Client: The target is a prophage protein, or possibly one domain of it. Its sequence is MTIWLTQAEADALLAMEKHRVDEQRWSLPDMGGGIVVPLVSADGDEAFHIDISRGRINLAKGKIQNRARTTMVLARIDFGGPPHRNPDDEEIACPHVHLYREGYGDRWAFPISPEVFTQPTDHWQTLVDFMRFCNVTRPPEFDRGLFT

The starting minibinder is MSSRNLTPREERIVALAASLRKEVKQQNIEEGGKKSDDEVLWVFLFFFRELVREMTAEDRAEDKQ

Folding the sequences together gives this model.
Amino acid sequence: MTIWLTQAEADALLAMEKHRVDEQRWSLPDMGGGIVVPLVSADGDEAFHIDISRGRINLAKGKIQNRARTTMVLARIDFGGPPHRNPDDEEIACPHVHLYREGYGDRWAFPISPEVFTQPTDHWQTLVDFMRFCNVTRPPEFDRGLFT
Amino acid sequence: MSSRNLTPREERIVALAASLRKEVKQQNIEEGGKKSDDEVLWVFLFFFRELVREMTAEDRAEDKQ
Repeated sequence: MTIWLTQAEADALLAMEKHRVDEQRWSLPDMGGGIVVPLVSADGDEAFHIDISRGRINLAKGKIQNRARTTMVLARIDFGGPPHRNPDDEEIACPHVHLYREGYGDRWAFPISPEVFTQPTDHWQTLVDFMRFCNVTRPPEFDRGLFT
Repeated sequence: MSSRNLTPREERIVALAASLRKEVKQQNIEEGGKKSDDEVLWVFLFFFRELVREMTAEDRAEDKQ
């Protein structure tokens, strides 16, 4: 079944206050690894996930994304990888942010905003900034380890 | 899945999203169109997140009364 959001619905879901679902500590992924961390809206009515993965070969490559309702990618930041070609054929250099656009899913990417992503080469700070961008006010507990 | 009924809080947030996108775009036009479409989008996302955060805090305070 194909699920689409109106733009206003996607905007609302991206902006909703989100909390960790439990007090579990999460190990950030190693090379080639990934984790899927559940979140819930502050009022309990919407389910979200944060997906974090690292490249298998390129240690600098990774992504962090936020999904709503299991399947709907609201936002994703890609780092350490190739440029993305948008539907209008413009290439957007990495790092870039994909944002949900009605009719396009996650196919549109944009240059990162320095006001939102303050240290884009610091992957821990980028995760912190991404969660703040997605309004995660009670974030999961992470073991940072060597996540760089 | 567009069949999911929105809660009243969700309906308010959805309505504000549509309204604020329009307002931010119009303000850029009135200021001479200096911002690109991408810059307008980031302005919208920043302000909208803050607006929703304020709404959520107000709703929690009201519920405790």

Where is the binding site?

Consultant: The binder's two helices lie across a helical stretch of the target, Gln7 to Ala15, and a hydrophobic patch including Leu99, Phe110 and Phe133, with charged loops at the edge. All structures and outcomes here are computed predictions, not measurements.

Client: Does binding rise after changing binder valine 52 to serine?

Consultant: No, it is predicted to fall sharply. Val52, in the second helix, rests against target Ala15, and with serine the binder has no reliable placement. A polar hydroxyl probably makes a poor partner for alanine's methyl group. The starting design remains the reference, the best so far.

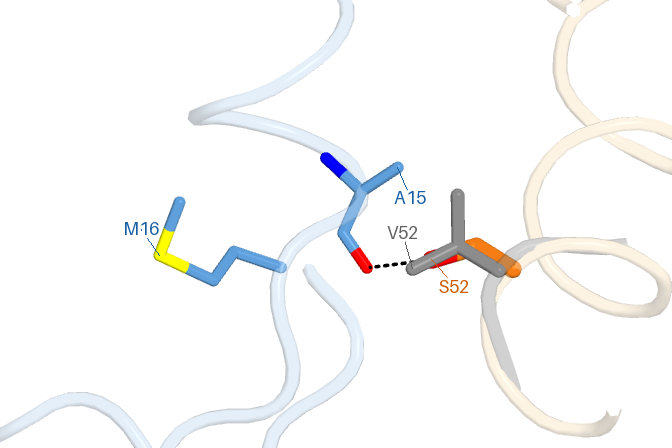
Binder valine 52 to serine beside target Ala15 and Met16, with the old side chain gray, the new one orange and target residues blue. Only one of the repeated predictions is pictured each time, with dashes for its possible hydrogen bonds; the text counts only contacts that most of the models share.

Client: Estimate whether arginine 4 to lysine improves, impairs or maintains binding.

Consultant: It likely improves it. In the binder's opening loop, Arg4 hydrogen-bonds to the target's Asp45 backbone and forms a salt bridge with Glu46, but sits near the target's similarly charged Arg69. In this mutant, Lys4 simply lies against Arg69. Both side chains are positive, and the contacts do not explain the gain. This becomes the reference.

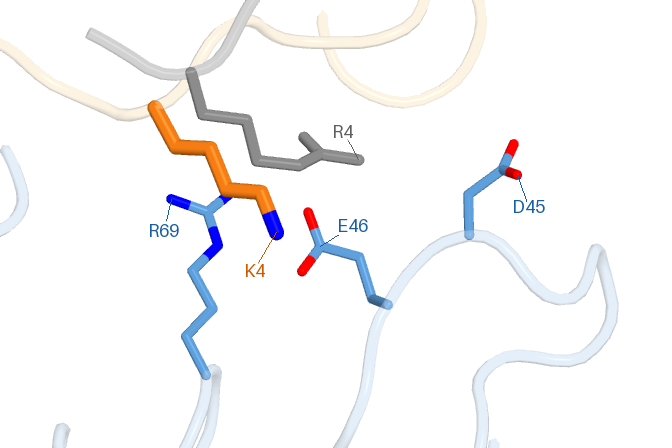
Binder arginine 4 to lysine, with target Asp45, Glu46 and Arg69.

Client: With phenylalanine 48 to isoleucine and arginine 49 to glutamine, is binding tighter or looser?

Consultant: Much looser than the reference, by prediction. In the second helix, Phe48 covers target Asp11, Ala12 and Ala15, while Arg49 hydrogen-bonds to the target's Arg132 backbone and touches Phe133 and Asn135. The mutant has no dependable bound arrangement, and neither change can be blamed alone.

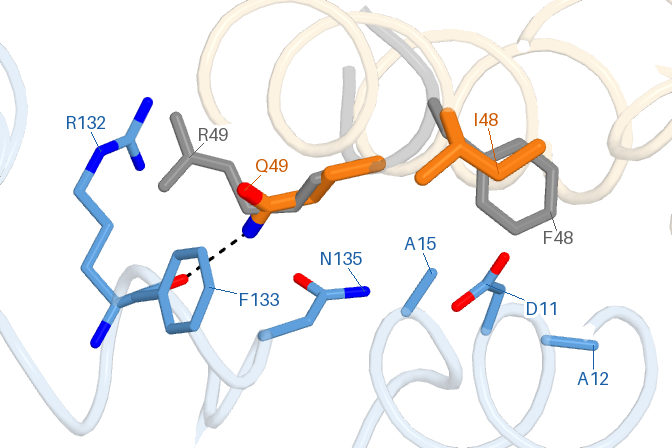
Binder phenylalanine 48 to isoleucine and arginine 49 to glutamine, with target Asp11, Ala15, Arg132 and Phe133.

Client: Does binding rise with just phenylalanine 48 to valine?

Consultant: No, predicted binding falls steeply. Val48 keeps target Ala15 but loses Asp11 and Ala12. Elsewhere, binder Asp38 leaves target Phe110, and binder Glu10 approaches the like-charged target Asp43. Valine may be too short, and branching next to the backbone suits a helix poorly.

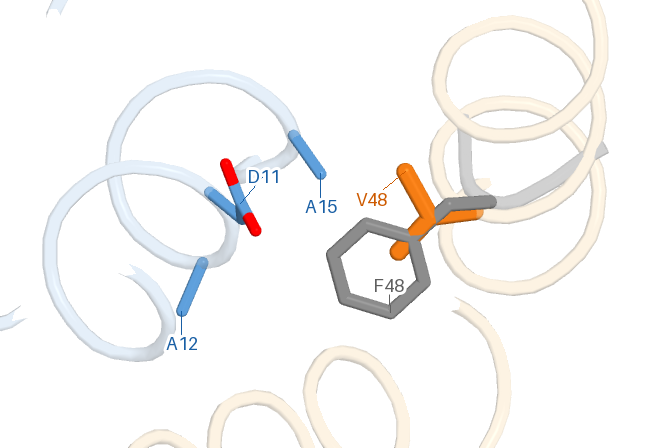
Binder phenylalanine 48 to valine, with target Asp11, Ala12 and Ala15.

Client: What is your estimate for leucine 41 to methionine?

Consultant: It likely maintains binding. At this second-helix position, both side chains meet Leu99 and Phe110 on the target's strands, suggesting that a flexible hydrophobic chain of similar size serves equally well. The reference keeps leucine.

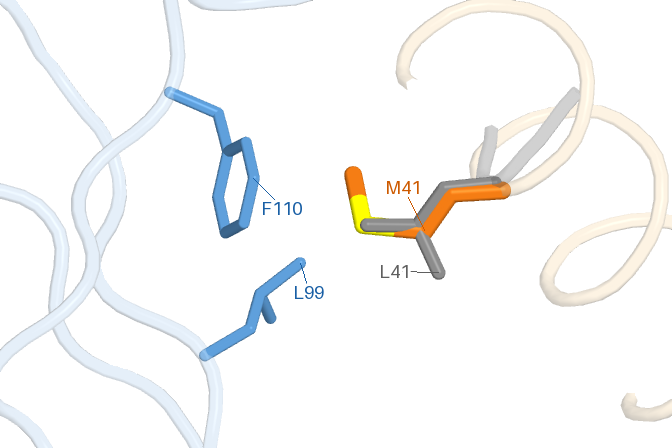
Binder leucine 41 to methionine, with target Leu99 and Phe110.

Client: Does the arginine 21 to alanine mutant bind more tightly or more loosely?

Consultant: Far more loosely, the predictions say. Arg21, in the first helix, leans on target Gln7 and forms a salt bridge with Asp11. Alanine has neither the reach nor the charge, which may be why no convincing complex emerges.

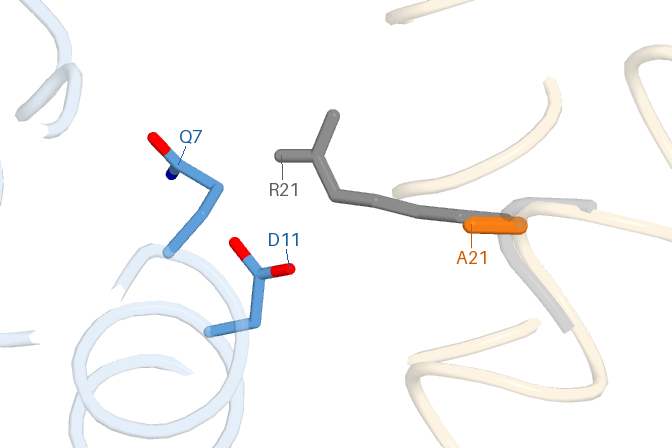
Binder arginine 21 to alanine, overlaid on the reference pose, with target Gln7 and Asp11.

Client: Determine whether binding rises after arginine 49 to leucine.

Consultant: No, computed binding drops a long way. Leu49 touches target Ala15 and Phe133 but gives up Asn135 and the hydrogen bond to the Arg132 backbone. Binder Lys4 also loses target Arg69. Hydrophobic contact apparently cannot replace arginine's polar tip.

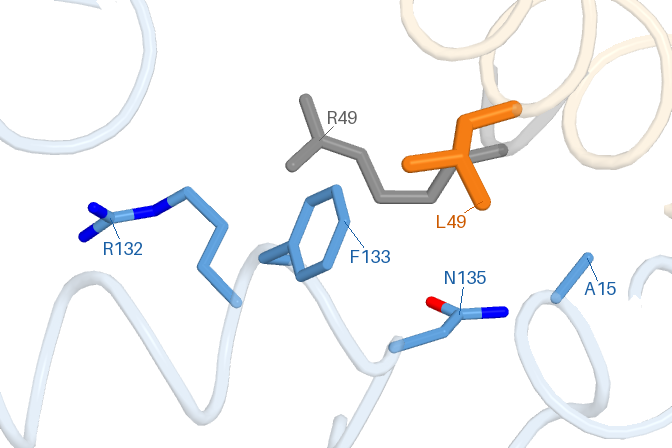
Binder arginine 49 to leucine, with target Ala15, Arg132, Phe133 and Asn135.

Client: Does arginine 9 to histidine improve, impair or maintain binding?

Consultant: It likely impairs it severely. In the reference, Arg9 on the first helix forms a salt bridge with target Asp43, whereas the mutant's position on the target is uncertain. Histidine, shorter and mostly uncharged, probably cannot sustain that pairing.

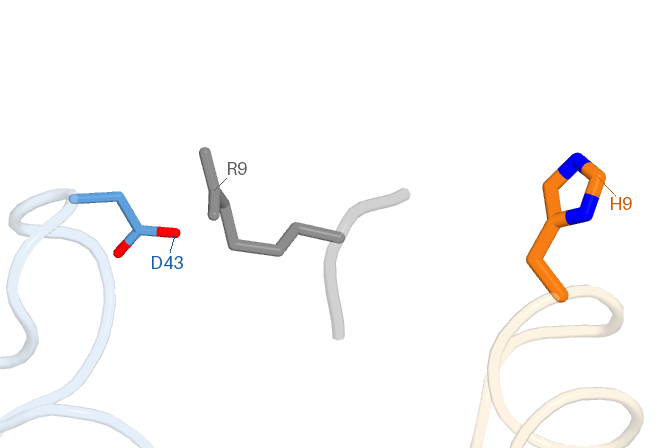
Binder arginine 9 to histidine, overlaid on the reference pose, with target Asp43.

Client: Is binding tighter or looser with leucine 41 to phenylalanine?

Consultant: It is expected to be much looser. Leucine fits against target Leu99 and Phe110, but phenylalanine leaves the binder without a trustworthy placement. Since methionine is tolerated, the rigid, bulky ring is the plausible problem.

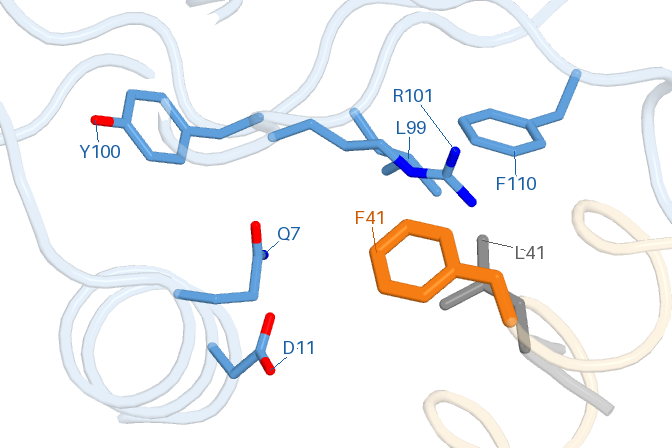
Binder leucine 41 to phenylalanine, with target Gln7, Asp11, Leu99 and Phe110.

Client: Does binding rise after tryptophan 42 to phenylalanine?

Consultant: No, it is predicted to fall. From the second helix, Trp42 spans target Val97, Ser113, Val116 and Phe133 and hydrogen-bonds to the Pro111 backbone. Phe42 retains Phe133 but otherwise shifts to Leu99 and Phe110. Its smaller ring lacks a hydrogen-bond donor and probably fills this site less well.

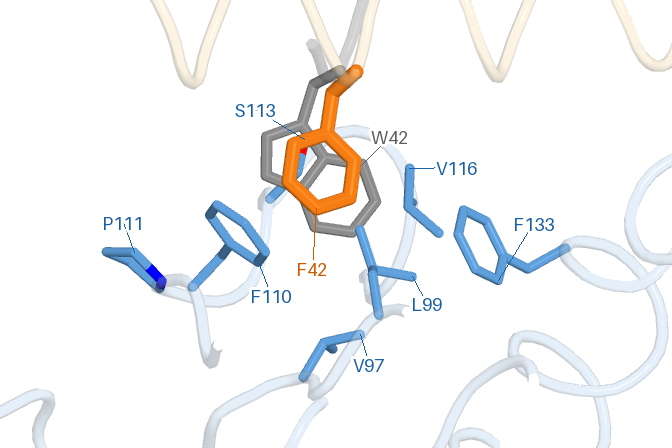
Binder tryptophan 42 to phenylalanine, with target Val97, Pro111, Val116 and Phe133.

Client: Estimate the effect of arginine 49 to tyrosine.

Consultant: It likely impairs binding greatly. Arginine's contacts with target Arg132, Phe133 and Asn135 give way to a poorly defined complex. Tyrosine can donate a hydrogen bond, but its stiff ring may not deliver it to the same spot.

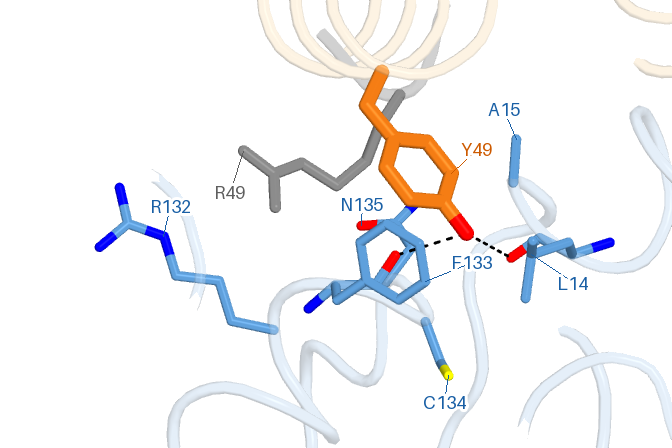
Binder arginine 49 to tyrosine, with target Ala15, Arg132, Phe133 and Asn135.

Client: Does the phenylalanine 48 to leucine mutant bind more tightly or more loosely?

Consultant: More tightly than the reference, as modelled. Leu48 lets go of target Ala12 but keeps Asp11 and Ala15, so the ring seems unnecessary. Leucine reaches farther than valine and favors a helix, which may explain their different outcomes. Leu48 joins Lys4 in the new reference.

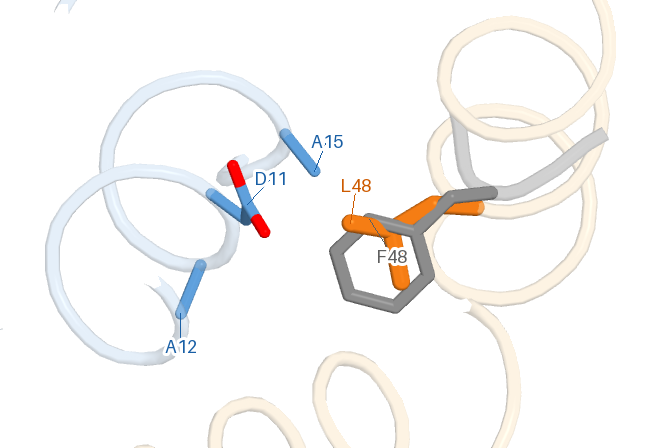
Binder phenylalanine 48 to leucine, with target Asp11, Ala12 and Ala15.

Client: Does binding rise after isoleucine 13 to lysine together with phenylalanine 46 to leucine?

Consultant: Yes, predicted binding rises. In the first helix, Ile13 touches target Ala12, whereas Lys13 lies against Met16. In the second, Phe46 has no steady partner, but Leu46 meets target Val116 and Phe133, plausibly extending the hydrophobic interface. Binder Ala17 and Thr56 pick up target Ala8 and Glu17 respectively, while binder Thr7 loses target Asp45. The credit cannot be divided, and both changes enter the reference.

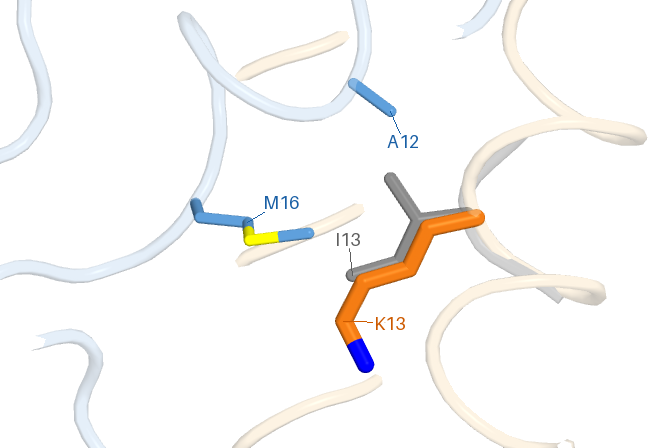
Binder isoleucine 13 to lysine, with target Ala12 and Met16.

Client: Do serine 2 to phenylalanine and arginine 49 to threonine together improve, impair or maintain binding?

Consultant: They likely impair it heavily. In the opening loop, Ser2 has no lasting contact, while Phe2 reaches target Met1 and Ile3. Thr49 keeps only target Asn135, losing Phe133 and the Arg132 hydrogen bond. That loss fits the other Arg49 mutants, although neither change is isolated here.

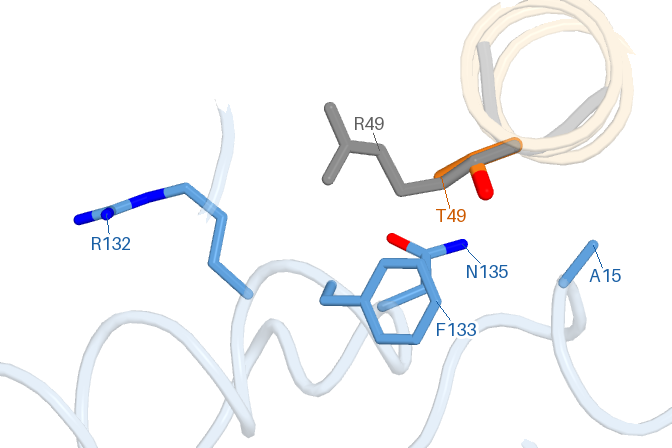
Binder arginine 49 to threonine, with target Ala15, Arg132, Phe133 and Asn135.

Client: Is binding tighter or looser with glutamate 11 to lysine and phenylalanine 44 to tyrosine?

Consultant: Neither; it is predicted to be about the same. Binder position 11, in the first helix, has no steady target contact either way. In the second helix, Tyr44 keeps phenylalanine's contact with target Asp11 and adds a hydrogen bond to it. Neither change is kept.

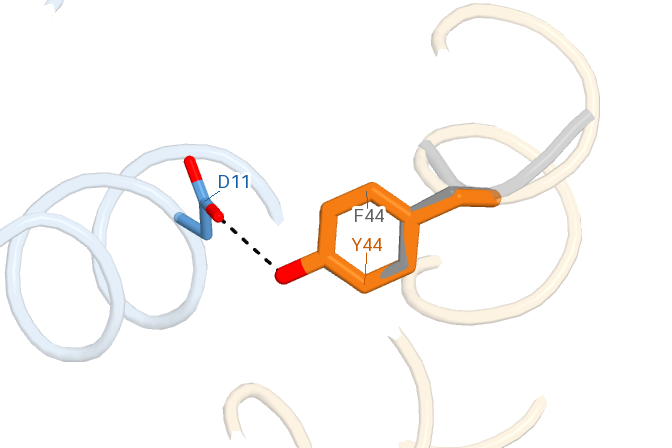
Binder phenylalanine 44 to tyrosine, with target Asp11.

Client: Does binding rise when serine 3 to asparagine accompanies phenylalanine 44 to tyrosine?

Consultant: No, computed binding stays flat. In the opening loop, Ser3 has no stable partner and Asn3 only grazes target Ile3. Tyr44 again hydrogen-bonds to target Asp11, perhaps merely repaying the cost of taking those polar groups out of water. The reference stands.

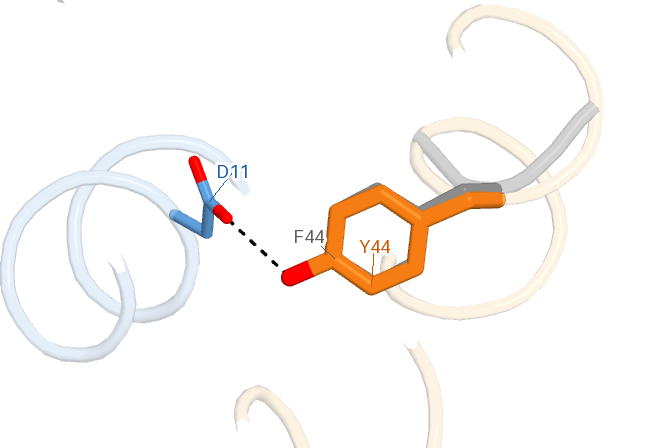
Binder phenylalanine 44 to tyrosine, beside target Asp11.

Client: Which design ranks highest overall?

Consultant: The one carrying Lys4, Lys13, Leu46 and Leu48, which is predicted to bind far better than the start. Its sequence is MSSKNLTPREERKVALAASLRKEVKQQNIEEGGKKSDDEVLWVFLLFLRELVREMTAEDRAEDKQ

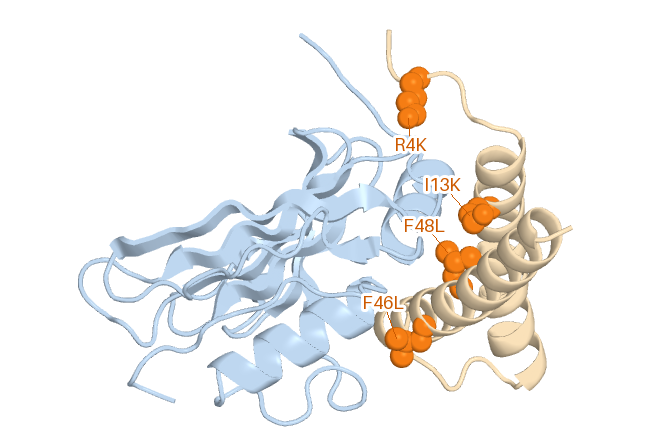
The whole final complex, with the target pale blue, the binder pale orange and side chains that differ from the start as orange spheres.

Client: What does this target want from a binder?

Consultant: The predictions favor a hydrophobic face on the binder's second helix. Leucine or methionine at 41 meets target Leu99 and Phe110, while Trp42, Leu45 and Leu46 gather around target Phe133. Leu48 and Val52 cover target Ala15, and either phenylalanine or tyrosine at 44 suits target Asp11.

Around that face, they favor long, positive side chains: Arg21 for target Asp11, Arg49 for the target's Arg132 backbone, and Lys4 by target Asp45 and Glu46, which it engages in the final complex. Binder Arg9 is also favored over histidine, though its salt bridge is not evident in that complex. Lys13 and Leu46 are supported only as a pair.

They argue against replacing Arg21 or Arg49, shrinking Trp42 to phenylalanine, or putting phenylalanine at 41, valine at 48 or serine at 52. Shape and reach appear to matter as much as hydrophobicity, and an extra hydrogen bond need not improve predicted binding.